Side-chain substitutions in a minibinder against an HTH iclR-type domain-containing protein

The target was an HTH iclR-type domain-containing protein from Nitrososphaerota, or possibly one domain of it, with the sequence: MQFQGMREIQKQAFLLFTELGEKSRTEKVLSIVKKEENSITIRINDAELTNKIIDAYLDKDNRIILYNLRTPMTVTEIVKRSKLPQSSVYRKVDALVEQGLILFSGFDRDVKNGKGNHKGAMYEKTIHSISFNLKSDTHTTEITIEKRALQKCKPLYLLVSNTC

The starting design was a 75-residue minibinder: DPYLKRVDKLEKKFEDLVKKSGGKISPKSIEFFRSFSRFARSEIESGKSSKKFAYEALDYLAELIELMKEEIKAN

Predicted starting complex, target first:
Amino acid sequence: MQFQGMREIQKQAFLLFTELGEKSRTEKVLSIVKKEENSITIRINDAELTNKIIDAYLDKDNRIILYNLRTPMTVTEIVKRSKLPQSSVYRKVDALVEQGLILFSGFDRDVKNGKGNHKGAMYEKTIHSISFNLKSDTHTTEITIEKRALQKCKPLYLLVSNTC
Amino acid sequence: DPYLKRVDKLEKKFEDLVKKSGGKISPKSIEFFRSFSRFARSEIESGKSSKKFAYEALDYLAELIELMKEEIKAN
């Protein structure tokens, strides 16, 4: 793993951690809704952050990318499955990583059948499921995150683990 | 508070690294360290965080410094 892999790790959770971390210093914007064996559901009580997350999901290309990320995959594989232009996918994946909506999941490795695999960065969804509650002037987000994905995003893990 | 003293030391180590880096550390890496450091300090100052949280947060700050050193070498 080289410098580029370390930078991808540093980009992870920028939106989720930076926004939540800063707001949590002054108000209760994060609560634990449910803890299950393999997942945790959190509620974000913040209209500004909720609106930013909604805006990301309103982008049709972002939804197509997220829909195709059922398993970790490279940008090349996302391009093949989504049929979106390659330059657009690279740009949107980079933005989604910065926003914390997808994670760097490691590098593609040689398969056991010996075929030449690329060593490209692989990505997966941060959020297993999401819902928005849009009442009057109150916008909240509930997200369910698999615990294995949470472990790959240290800042978000620390934020969530320190929440009552 | 020994954990807050460690945060102070790591913040100083970070600032010294940024000064000598000659601009070779990306602005995103700098912003991320500062944001996480503020978060860790706030949680430790609250008195509600566990010793486990404090240890892991401090370890992560140290890891971020090591990543920035690698960023300097790469540039």

Every structure and binding outcome described here was computed, and none was measured.

Trial 1 made the substitution E56->F in binder helix 3, where the glutamate had only grazed target Y157 and L158. Predicted binding was much weaker, and the starting design remained the parent sequence. The variant could not be placed reliably on the target, so no contacts explained the loss, although a bulky, uncharged ring may have fitted poorly at this edge of the interface.

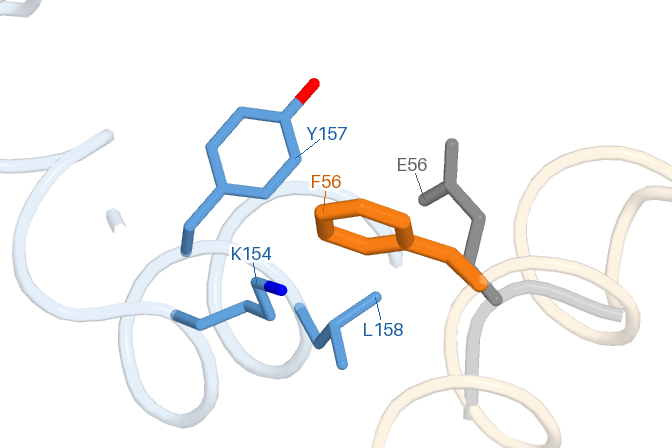
Binder E56->F beside target K154, Y157 and L158, with the old side chain in gray, the new one in orange and target residues in blue. Dashes in these pictures mark polar contacts in a single prediction; the text follows the consensus of the predictions, so the two can differ.

Trial 2 introduced S49->N at a binder loop position in marginal contact with target N162. The predicted effect was neutral, and the substitution was not kept. Asparagine made the same faint contact, suggesting that the choice between these two small polar residues mattered little.

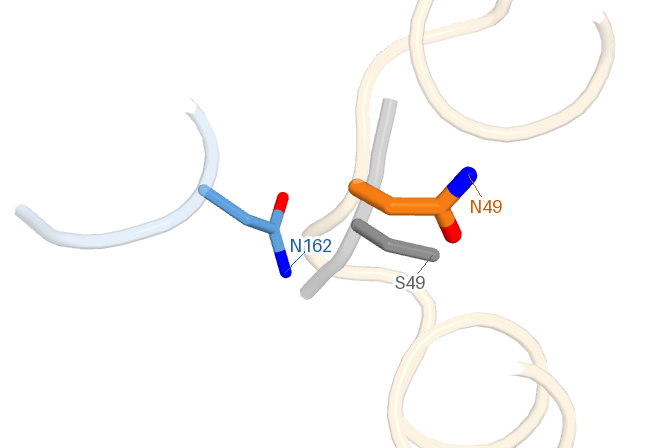
Binder S49->N beside target N162.

In trial 3, Y60->L replaced a tyrosine of binder helix 3 that lay against target K154 and P155. The variant scored below the parent sequence. Leucine kept both contacts and reached target L158, while binder D59 gained a salt bridge to target K154. The contacts therefore did not explain the decline, though a broad aromatic ring may have covered the proline and lysine better than a branched side chain.

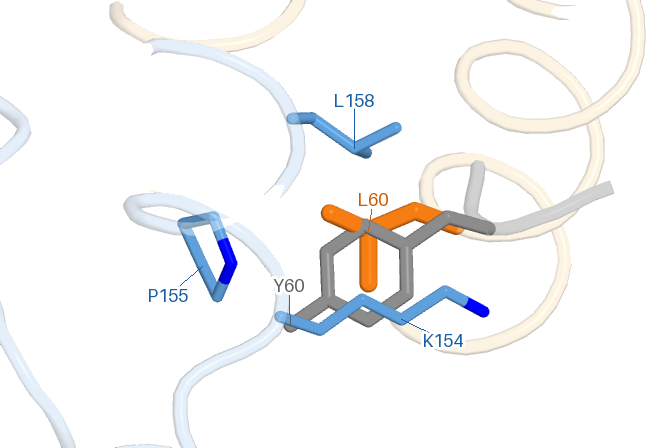
Binder Y60->L with target K154, P155 and L158.

Trial 4 tested S42->M in binder helix 2, where the serine rested against target R25. Predicted binding was essentially unchanged, and serine was retained. Methionine met the same arginine and found no further partner, so its extra length apparently added little.

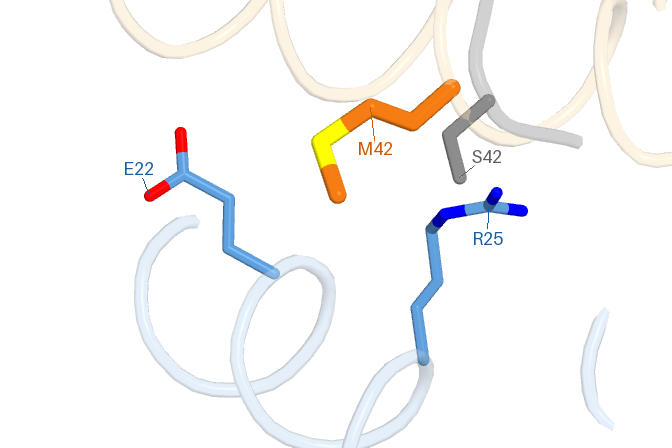
Binder S42->M near target E22 and R25.

Trial 5 combined Y3->H with Y60->L. Binder Y3, in helix 1, had no consistent contact with the target, whereas Y60 covered target K154 and P155. The pair came out behind in the prediction, and its position on the target was uncertain. Since Y60->L had been unfavorable alone, it could have accounted for the result without any contribution from the histidine.

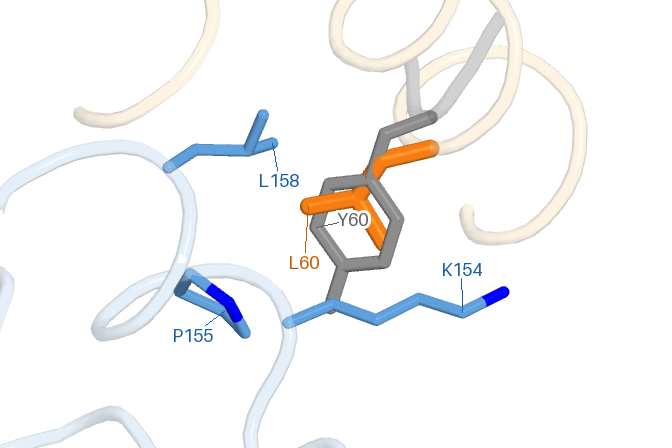
The binder's Y60->L substitution in trial 5, with target K154, P155 and L158.

In trial 6, F53->Q altered a residue of binder helix 3 that sat against target L158 and N162. The predicted effect was negative. Glutamine stayed beside target N162 and hydrogen-bonded to the backbone of target S161, but no longer covered L158. Elsewhere, binder F39 and E43 gained packing against target L158 and N162, respectively. These additions probably did not make up for removing a large nonpolar ring from the leucine.

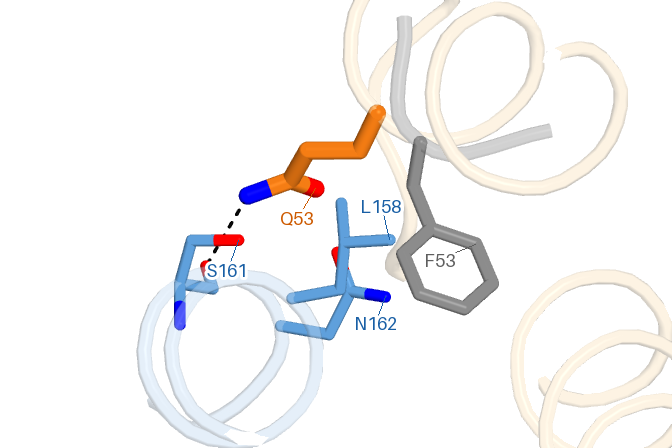
Binder F53->Q among target L158, S161 and N162.

Trial 7 made A57->W in binder helix 3, at an alanine just within reach of target L158. This variant was predicted to bind worse. No dependable arrangement of the complex emerged, leaving the cause open, but tryptophan may have been too large for a site that had held a methyl group.

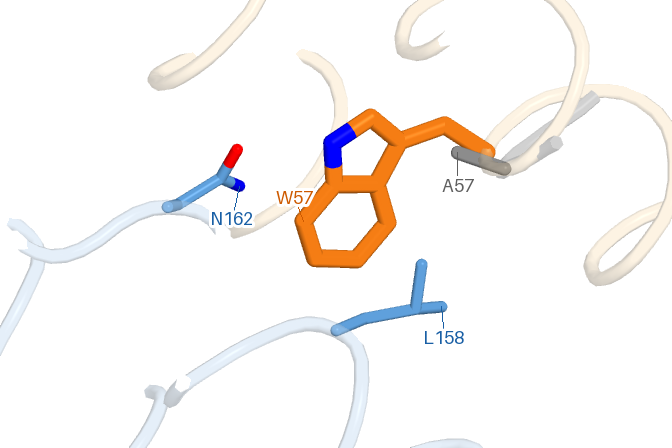
Binder A57->W near target L158 and N162.

Trial 8 introduced F32->V in binder helix 2, where the phenylalanine leaned on target P155. Predicted binding was stronger, and the variant became the parent sequence. The binder shifted on the target, with valine now against target A13. Binder L67 gained contact with target I9 and a backbone hydrogen bond to target Q10, while binder E31 lost its packing against target F14, and binder F36 and F39 lost theirs against target F17. The smaller side chain seemingly allowed a better overall fit, even at the cost of some aromatic contacts.

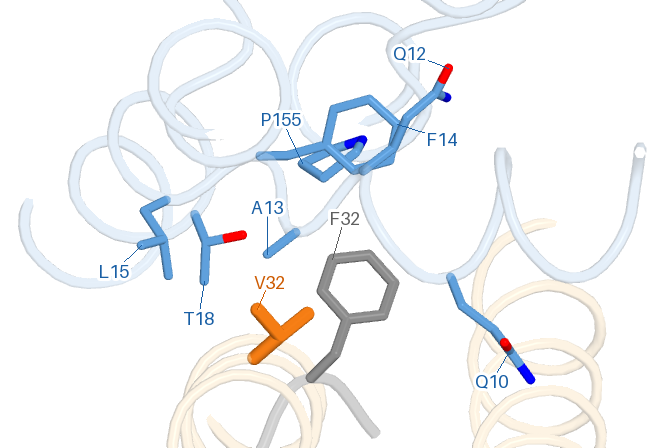
Binder F32->V with target residues including A13, F14, T18 and P155.

Trial 9 paired F36->D with R38->M in binder helix 2. F36 had covered target P155 and L158, and R38 had formed a salt bridge with target E22 while lying near the like charge of target R25. The variant fell far behind in the prediction and had no well-defined binding position. Placing a carboxylate on a nonpolar patch and removing a salt bridge were both plausible costs, but their shares could not be separated.

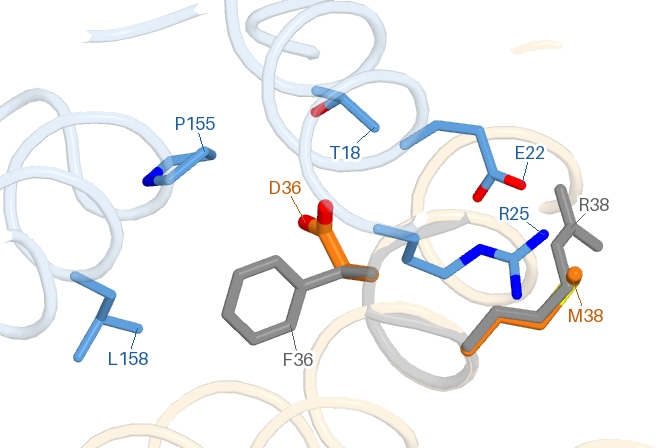
Binder F36->D and R38->M, superimposed on the parent's pose, with target T18, E22, R25, P155 and L158.

In trial 10, E31->K and S42->Y were made together in binder helix 2. E31 had brushed target L15, and S42 had contacted target R25. The pair scored below the parent sequence. Lysine made fuller contact with L15 and tyrosine remained against R25, so the contacts offered no clear explanation, and neither substitution could be singled out.

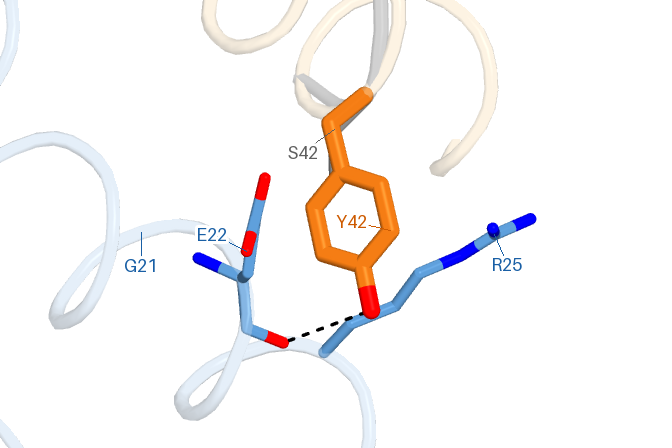
Binder S42->Y near target G21, E22 and R25, with the parent superimposed on the variant's pose.

Trial 11 combined F39->K in binder helix 2 with E56->R in helix 3. F39 had lain across target G21, R25 and L159, while E56, in this parent, touched and hydrogen-bonded to target Y157. The predicted effect was strongly negative, and the complex could not be modelled with confidence. Lysine would have exchanged a nonpolar ring for a positive charge near target R25, though the charge reversal at binder position 56 may also have contributed.

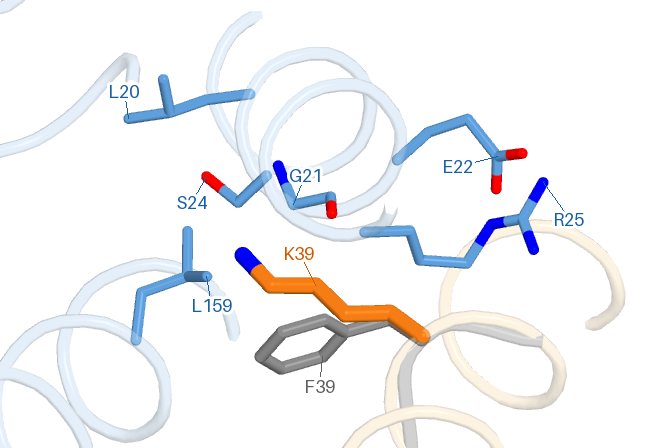
Binder F39->K, superimposed on the parent's pose, with target residues including G21, R25 and L159.

Trial 12 tested I25->L at a binder loop residue with no persistent target contact. Predicted binding was weaker. Leucine did not engage the target either, so direct contacts could not explain the result. An indirect effect on the shape of the loop was one possibility.

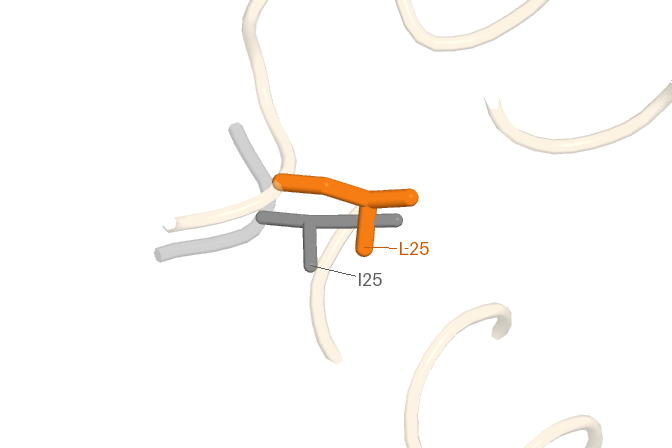
Binder I25->L, with no target residue near enough to be drawn.

Trial 13 joined S35->K in binder helix 2 to A57->V in helix 3. The serine had only skimmed target T18 and E22, as the alanine had target L158. The variant was predicted to bind much better, and both substitutions entered the parent sequence. Lysine extended along target T18 and E22 and formed a salt bridge with target E19, and binder V32 gained contact with T18. V57 still touched L158 only lightly. The contacts pointed to lysine, whose length and charge suited this acidic stretch of helix, but this trial alone could not divide the credit.

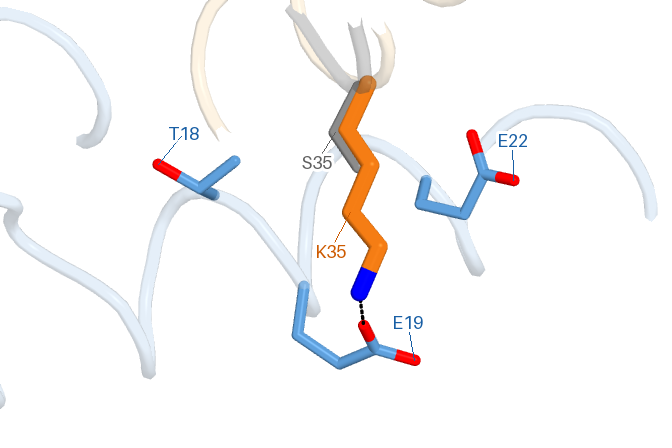
Binder S35->K beside target T18, E19 and E22.

In trial 14, F39->D was combined with E56->R. Binder F39 had rested on target G21 and L159, and binder E56 had been in slight contact with target Y157 and L158. The variant scored far below the parent sequence and could not be positioned reliably. Either charge at position 39 had now accompanied a large loss, consistent with a need for nonpolar packing there. Both variants also carried E56->R, however, which could itself have been responsible.

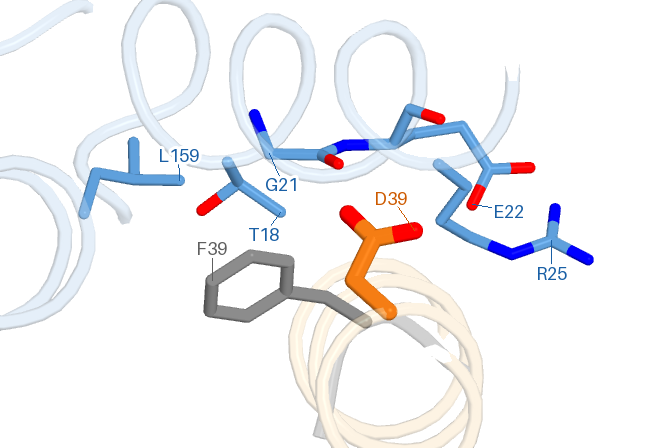
Binder F39->D, superimposed on the parent's pose, with target T18, G21, E22, R25 and L159.

Trial 15 made K35->S in the binder, leaving V57 in place. The lysine had run along target T18 and E22 and paired with target E19. Predicted binding was much weaker. Serine hydrogen-bonded to E22, but the salt bridge disappeared, as did the contact of binder V32 with T18 and the backbone hydrogen bond from binder L67 to target Q10. This reversal isolated position 35 and indicated that lysine had supplied much of the gain in trial 13.

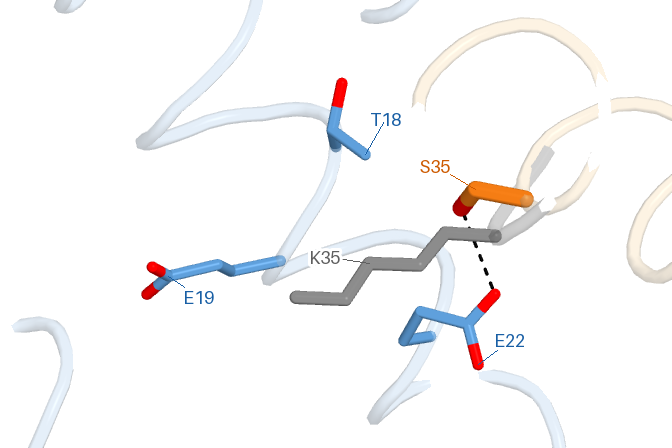
Binder K35->S beside target T18, E19 and E22.

Trial 16 introduced F36->Y at the binder ring that lay over target P155 and L158. The variant came out far behind in the prediction. Tyrosine kept both partners, and only the contact between binder V32 and target T18 was lost, which hardly explained so large a change. The added hydroxyl may have been poorly accommodated on this nonpolar surface.

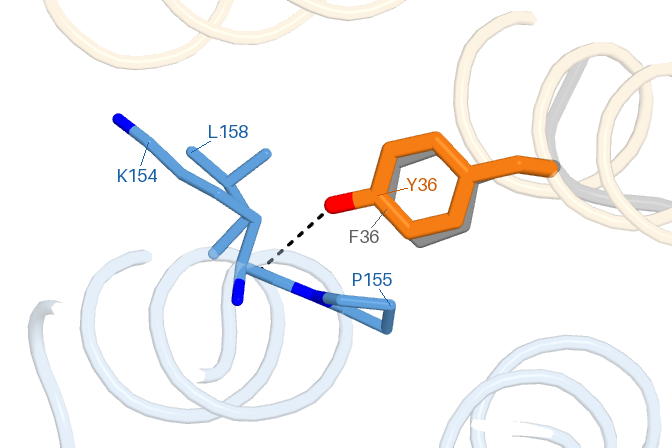
Binder F36->Y with target K154, P155 and L158.

Trial 17 introduced F39->Y at the binder ring that lay over target G21 and L159. The predicted effect was positive, and the variant became the parent sequence. Tyrosine kept both partners, added contacts with target S24 and R25, and hydrogen-bonded to target N162, although binder L67 lost its packing against target Q10. In contrast to position 36, this site offered the hydroxyl a polar partner, which probably explained the different response to the same chemical change.

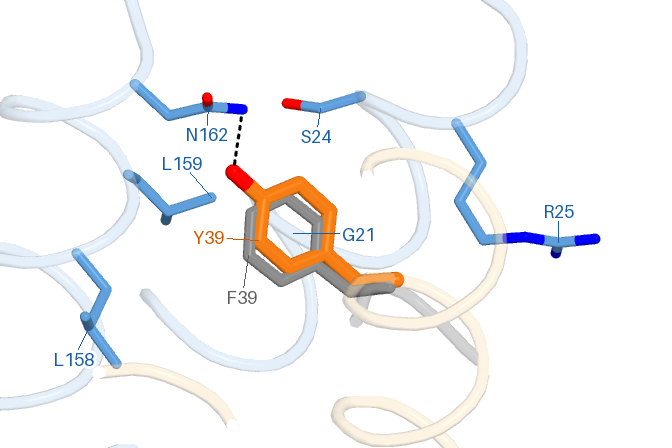
Binder Y39 and the F39 it replaced (F39->Y), among target G21, S24, R25, L158, L159 and N162.

Trial 18 paired Y39->F with Y60->I. Binder Y39 had spanned target G21, S24, R25 and L159 and hydrogen-bonded to target N162, while binder Y60 had covered target K154, P155 and L158. The variant was predicted to bind much worse, with no trustworthy placement on the target. Y39->F undid the preceding gain, but the loss was larger than that gain, suggesting that isoleucine, like leucine, was a poor replacement for the ring at position 60.

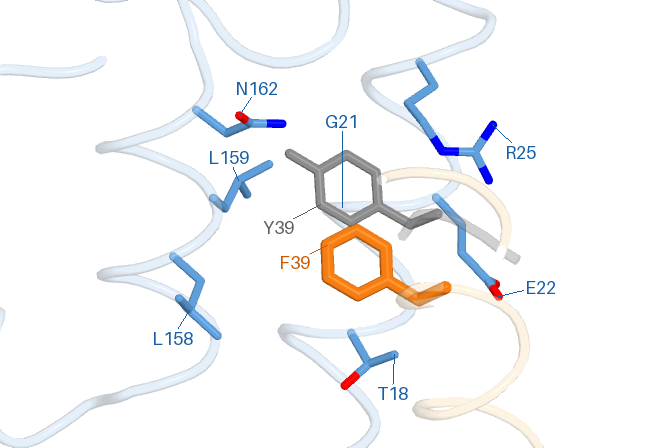
Binder Y39->F with target residues including G21, R25, L159 and N162.

The best design overall came from trial 17 and carried F32->V, S35->K, F39->Y and A57->V. It was predicted to bind much better than the starting design, and its interface was modelled with confidence. Its sequence was: DPYLKRVDKLEKKFEDLVKKSGGKISPKSIEVFRKFSRYARSEIESGKSSKKFAYEVLDYLAELIELMKEEIKAN

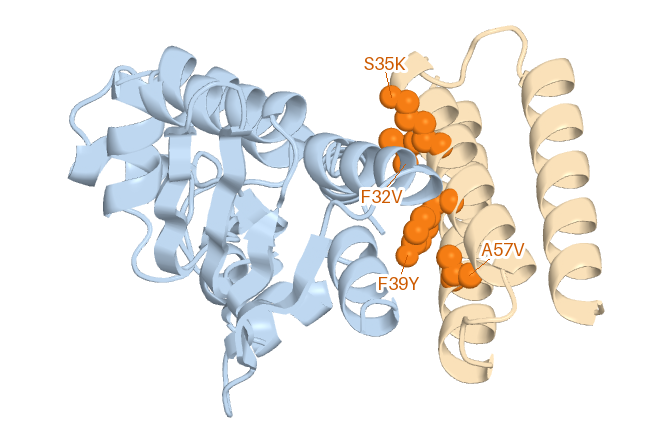
The final complex, with the target in pale blue, the binder in pale orange and the side chains that differ from the start as orange spheres.

Taken together, the predictions favored a binder whose helices 2 and 3 covered the target's nonpolar P155, L158 and L159 and supplied positive charge to its acidic E19 and E22. The clearest preference was for lysine over serine at binder position 35, reaching target E19. Binder R38 paired with target E22 and binder K28 with target E98, though neither was tested alone. On the nonpolar surface, the predictions favored phenylalanine at binder positions 36 and 53 and tyrosine at 60, together with tyrosine at 39, where it could hydrogen-bond to target N162. Smaller side chains suited two other binder sites: valine was preferred to phenylalanine at 32, against target A13 and T18, and valine was accommodated at 57, against target L158, without a demonstrated benefit of its own.

Within the binder, the predictions disfavored a hydroxyl on the ring at 36, glutamine at 53, tryptophan at 57, branched aliphatic residues at 60, phenylalanine in place of E56 and leucine in place of I25. Charged residues at 36 and 39 and arginine at 56 also appeared best avoided, although that evidence came only from paired substitutions.